# Designing a minibinder for ThiS

How can a helical binder cover a patch of nonpolar strands while also satisfying the exposed backbone and charged side chains around it? That is the problem posed by this site on the thiamine biosynthesis protein ThiS from Anditalea andensis.

Target sequence: MEVIINDQRKNFPDHHQISAEELVSLTYPQSQKGIALAIGDKVIPKELWKATLIQPEDQLLIFRATQGG

Starting minibinder, 91 residues: SEELIEKNFKESLGWARYVIRRKFKRSKGKLTEEELKEYIKEAVRVALDNFLEVAEGLTDDMEKVEKKYKKKFKEFEKEMEKELKEFLKSQ

Predicted structure:
């Protein structure tokens, strides 16, 4: 399945369906701390990530806060 | 580190401002002022929750950080409501 993350096309070939939580975990495997997500023009709070299914060709805006040392 | 917390706060506001303004533009003529106010509230809530998650790892006094920055996020929410009114006048 292909999606657009911050204007870049990304492919998840092993997934027919992927939740927002799974997509974030695959994209940032070390830590999901400080990540905010919007899909299209809808802001997705973290408590809804498990229940939110990503559709093919969805446009995601992912923000990751600057981490300290 | 108070400097890193403040930097993360400004970054969180930057993201929230961007998605809110994008919503205003993409929703032109399709959503009511009330619906757009609810979007502002949700975007601010997500940004605040994200900021507090990061700040927890950067301070020993989370109660002080929450008090200070919840107020600042509320002020930002009011700022965006003003911007919404100006945006709607321009339509």

All structures and binding effects here are predicted by computation, not measured. Each trial is compared with the reference, the best design so far, which at first is the starting design. Residues belong to the binder unless marked as the target's.

## Trial 1

Does V54A strengthen how the binder holds onto the target?

Result: No, predicted binding stays roughly where it was. On helix 2, valine only grazes target G34, A65 and Q67, as does alanine, so there is probably little packing to lose.

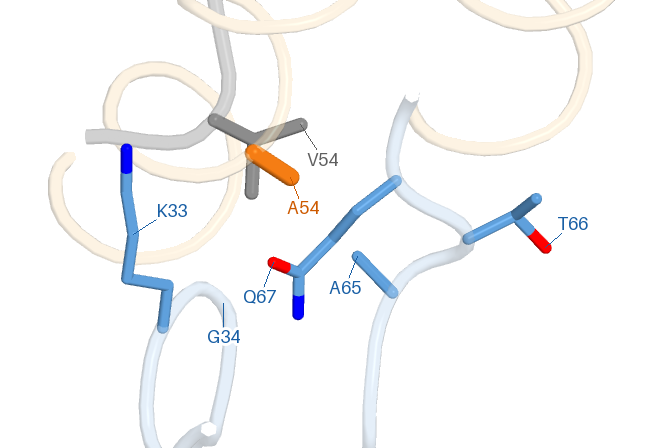
V54A near target K33, G34, A65, T66 and Q67, with the old side chain gray, the new one orange and target residues blue. Each close-up shows one of several predicted models, with close polar atoms joined by dashes; some don't hold up in repeat predictions, and the text doesn't count them.

## Trial 2

Would the S27T variant outcompete the reference for the target?

Result: Plausibly not; the models look evenly matched. Neither serine nor threonine makes lasting contact with the target from this helix 1 position.

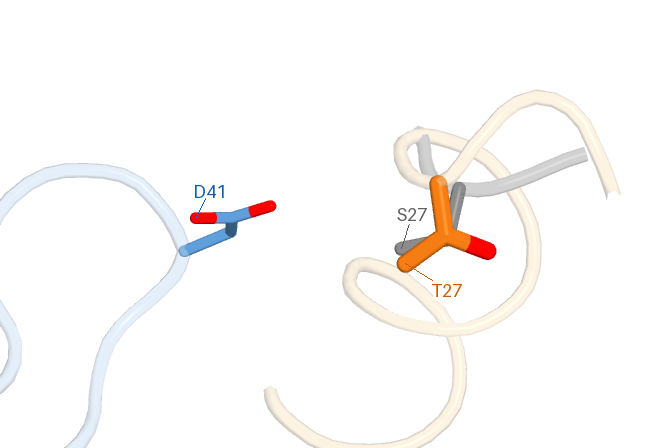
S27T near target D41.

## Trial 3

Could R22K give the binder a tighter hold on the target?

Result: No, the predicted hold stays similar. From helix 1, arginine hydrogen-bonds to the backbone of target G40 and rests against target L61. Lysine merely brushes both, suggesting that these contacts are dispensable.

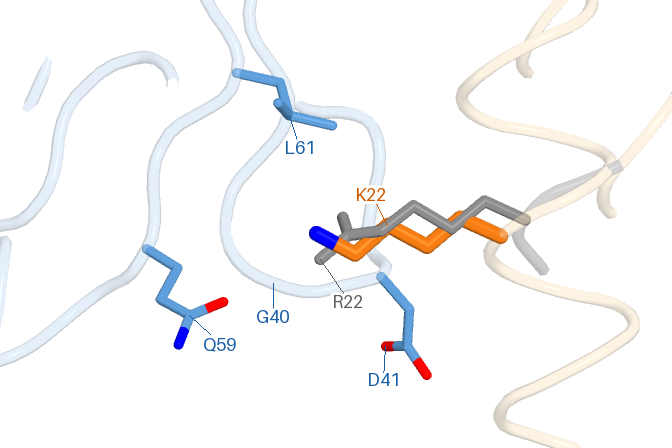
R22K with target G40, D41, Q59 and L61.

## Trial 4

Do K7L and E11V make this binder stickier to the target?

Result: No, it is predicted to be less sticky. On helix 1, leucine loses lysine's contact with target T66. Valine still meets target F63 but cannot form glutamate's hydrogen bonds to target T66, a likely cost. Polar links from R22 and R26 to the target also disappear.

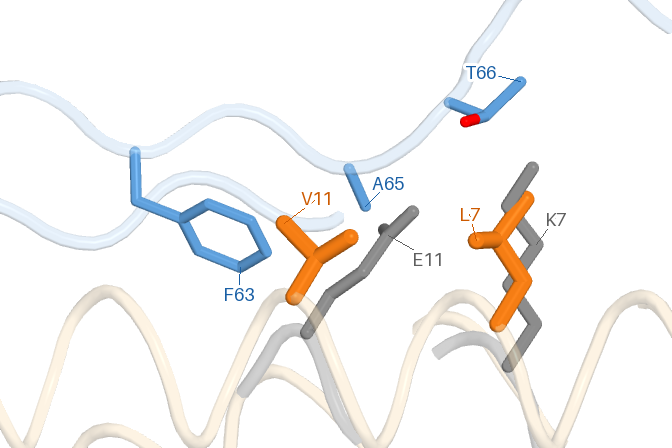
E11V and K7L with target F63, A65 and T66.

## Trial 5

Does W15F strengthen the binder's grip on the target?

Result: Yes, it strengthens predicted binding, and this variant becomes the reference. Tryptophan on helix 1 lies against target A36, L37, V43 and F63, whereas phenylalanine meets target A36, L61 and F63. The smaller, wholly nonpolar ring may fit these strands more comfortably.

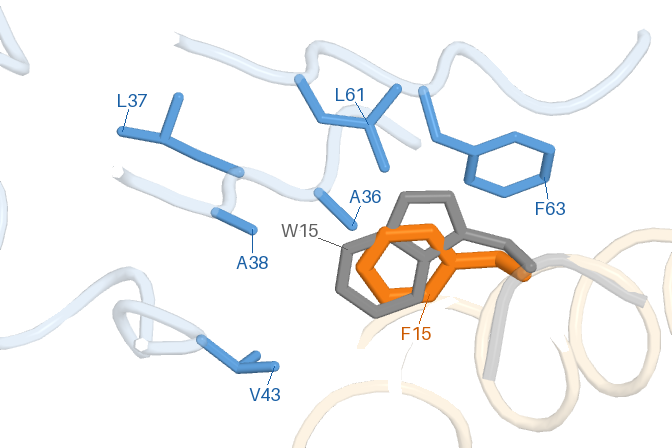
W15F with target A36, L37, A38, V43, L61 and F63.

## Trial 6

Would a variant with V19L and E53M outcompete the reference?

Result: No, it is predicted to lose by a wide margin. On helix 1, position 19 shifts its contact from target V43 to target A38. On helix 2, methionine touches target K33 and K46 but gives up glutamate's salt bridge to target K46 and hydrogen bond to the backbone of target G34. These polar losses are a plausible cause, though the bulkier leucine may contribute.

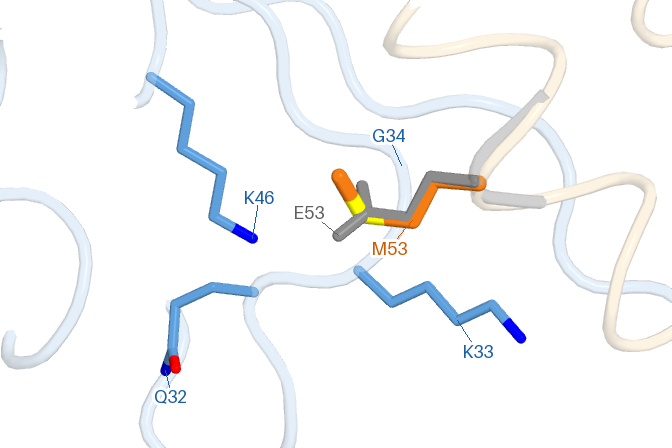
E53M with target Q32, K33, G34 and K46.

## Trial 7

Could Y18M and N50M give the binder a tighter hold?

Result: No, the modelled hold stays similar. Position 18 on helix 1 still meets target L61. On helix 2, M50 trades asparagine's hydrogen bonds to the backbone of target G34 and I35 for broader packing that reaches target A36, F63 and A65. Gain and loss may cancel.

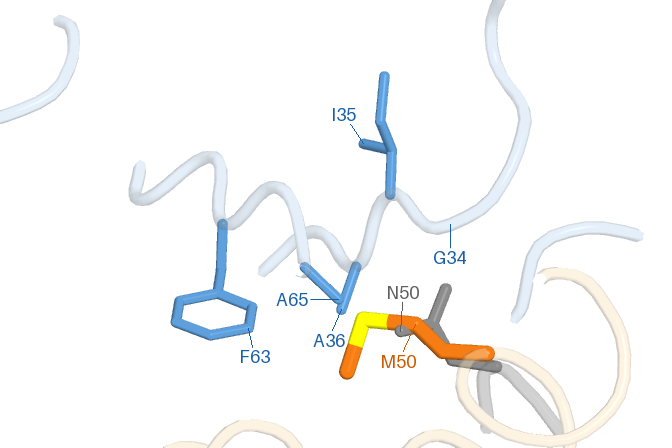
N50M with target G34, I35, A36, F63 and A65.

## Trial 8

Do E11Q and S12N make the binder stickier?

Result: Yes, it is predicted to be stickier, and both helix 1 substitutions join W15F in the reference. Glutamine keeps glutamate's hydrogen bonds to target T66, while asparagine settles against target F63, which serine hardly reaches. Removing a charge beside that ring could help, as could the added packing; neither substitution is tested alone.

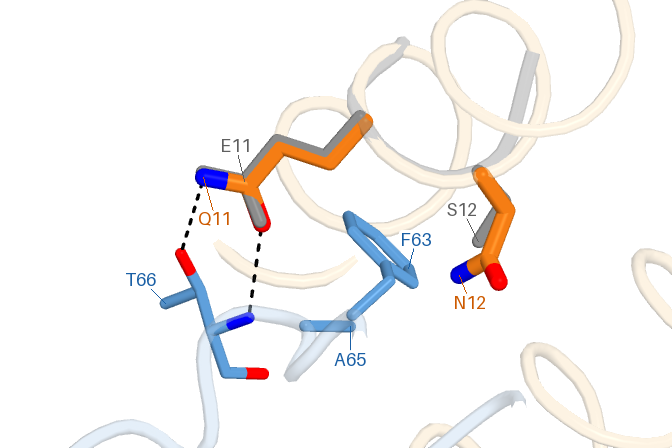
E11Q and S12N with target F63, A65 and T66.

## Trial 9

Do G57D and S90A strengthen how the binder holds on?

Result: No, computed binding is about unchanged. Glycine on helix 2 barely reaches target K33, whereas aspartate forms a salt bridge with it, perhaps offset by the cost of shedding water. Position 90 on helix 3 has no persistent target contact either way.

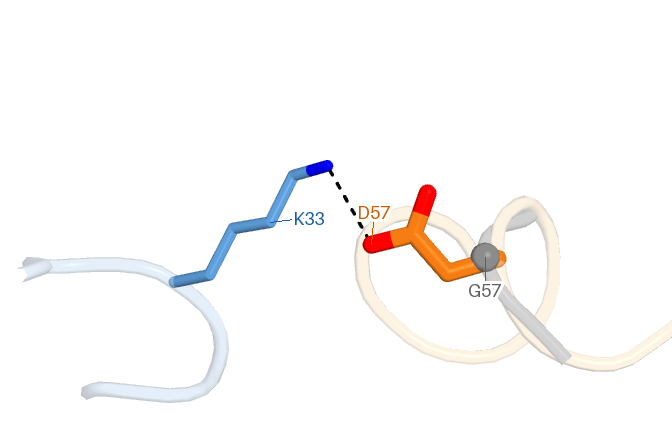
G57D beside target K33.

## Trial 10

Would a variant with F15W and E53K outcompete the reference?

Result: No, it is expected to lose heavily. Tryptophan returns, giving up target L61 for target L37 and undoing the substitution favored in trial 5. K53 loses glutamate's salt bridge and backbone hydrogen bond and puts positive charge beside target K46. Both substitutions probably hurt, in unknown proportions.

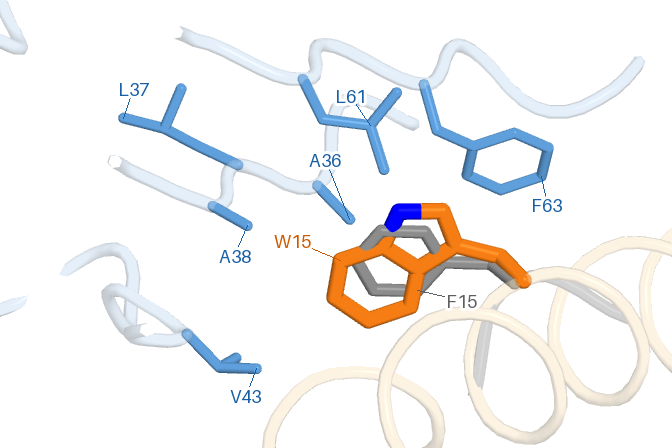
F15W with target A36, L37, A38, V43, L61 and F63.

## Trial 11

Could K7L alone tighten the binder's hold?

Result: No, the predicted hold is much the same. Leucine rests against target T66, which lysine only skims in this reference. This points toward E11V as the trouble in trial 4, although the surrounding sequence now differs.

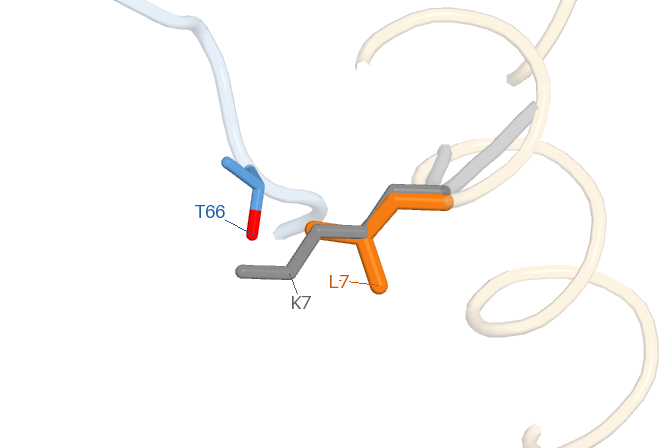
K7L beside target T66.

## Trial 12

Does Y18F make this binder stickier to the target?

Result: No, it is modelled as about equally sticky. Both rings lie against target L61, so the tyrosine hydroxyl seems to add little.

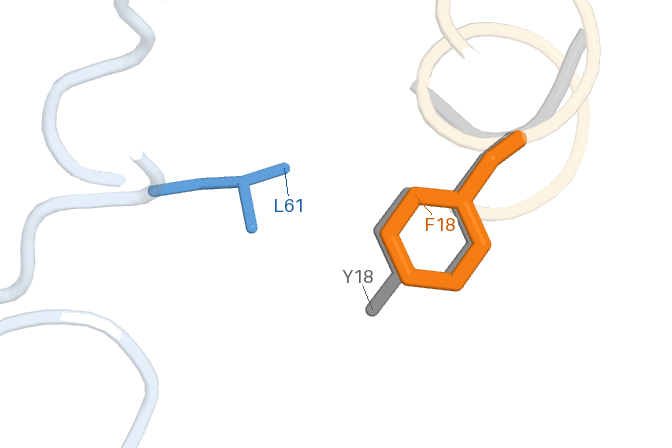
Y18F beside target L61.

## Trial 13

Does S90A alone strengthen binding?

Result: No, predicted binding stays about level. Neither serine nor alanine steadily engages the target from this spot near the binder's C-terminus.

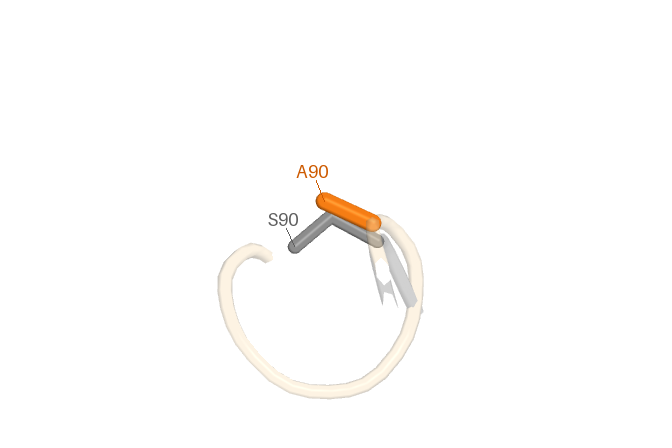
S90A, with no target residue close enough to draw.

## Trial 14

Would a variant with only G57D outcompete the reference?

Result: Plausibly not; they are predicted to be evenly matched. Aspartate again turns a glancing contact into a salt bridge with target K33, and binder K23 gains one with target D41. The contacts do not explain why these additions bring no clear benefit.

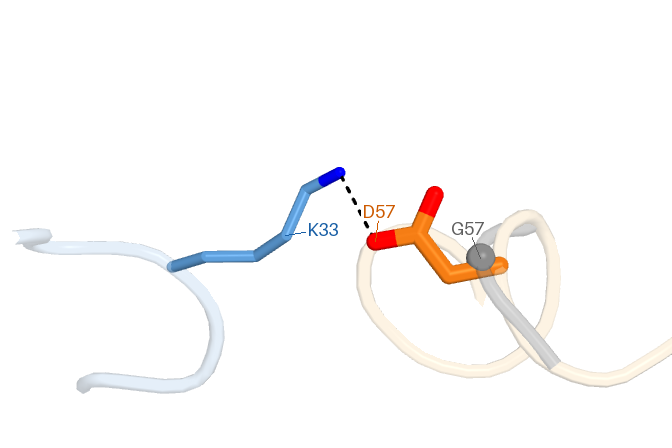
G57D with target K33.

## Trial 15

Could Q11Y give the binder a tighter hold on the target?

Result: No, the predicted hold is far looser. Tyrosine keeps contact with target F63 and spreads onto target R64 and A65, but glutamine's hydrogen bonds to target T66 vanish. So does N8's bond to that residue, while N12 and F15 lose packing. The large ring probably disrupts a polar network that its own contacts cannot replace.

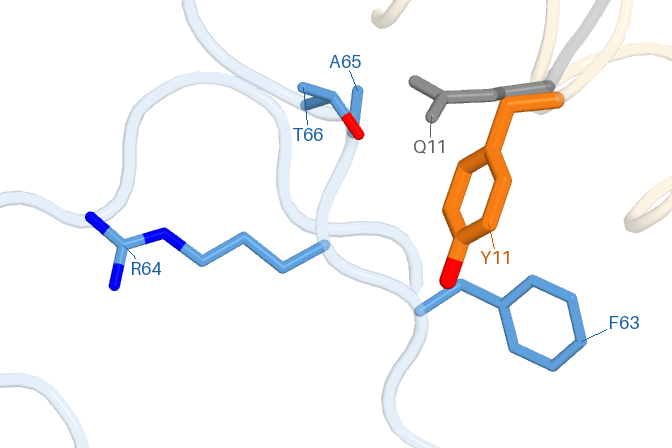
Q11Y with target F63, R64, A65 and T66.

## Trial 16

Do K7L and G57D together make the binder stickier?

Result: No, it is expected to be about equally sticky. Light contacts become leucine packing against target T66 and an aspartate salt bridge with target K33. Meanwhile, K23 replaces R26 as the salt-bridge partner of target D41. As when tried separately, neither substitution is carried forward.

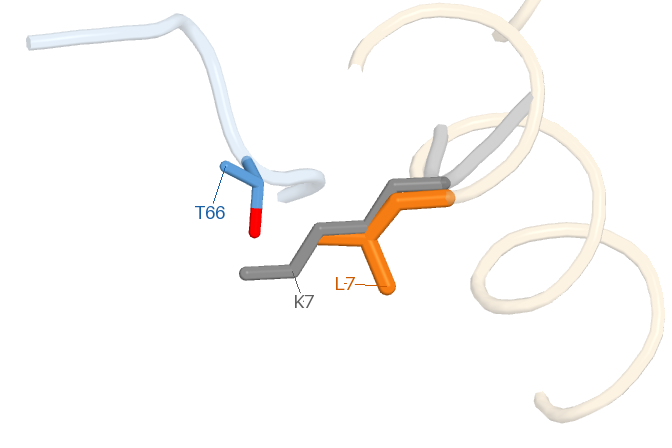
K7L with target T66.

## The final design

The best design is the reference from trial 8, carrying E11Q, S12N and W15F. It is predicted to bind far better than the starting design, and its interface is modelled with confidence.

Final sequence: SEELIEKNFKQNLGFARYVIRRKFKRSKGKLTEEELKEYIKEAVRVALDNFLEVAEGLTDDMEKVEKKYKKKFKEFEKEMEKELKEFLKSQ

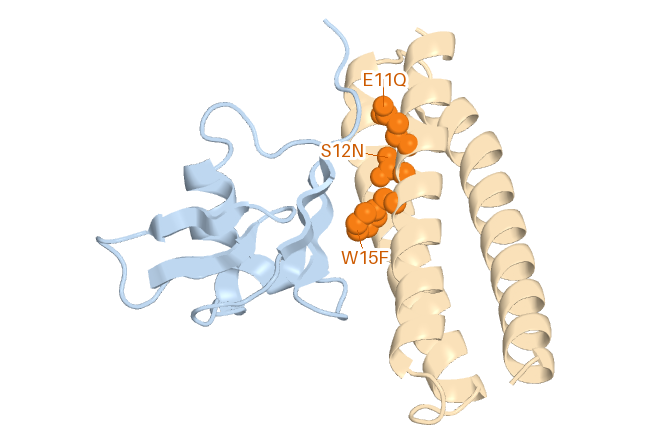
The whole final complex, with the target pale blue, the binder pale orange and the side chains changed by E11Q, S12N and W15F as orange spheres.

## What does this target want from a binder?

The predictions favor a nonpolar center ringed by polar partners, supplied by helices 1 and 2. At position 15, phenylalanine is preferred to tryptophan and covers target A36, V43, L61 and F63. V19 and V46 add packing against target V43, and either tyrosine or phenylalanine at position 18 serves against target L61.

Position 11 appears to need a side chain that hydrogen-bonds to both the backbone and side chain of target T66. Glutamine, paired with N12 against target F63, fares best, and N8 also bonds to the target backbone there. At position 53, the predictions favor keeping glutamate, which engages target K46 and the backbone of target G34. Y39 and R45 meet target D41 and E47, respectively, though their importance is untested.

The predictions argue against valine or tyrosine at position 11 and methionine or lysine at position 53, although of these only tyrosine is tested alone. Extra contacts are no guarantee of progress: leucine at position 7 and a salt bridge from position 57 leave predicted binding about where it is.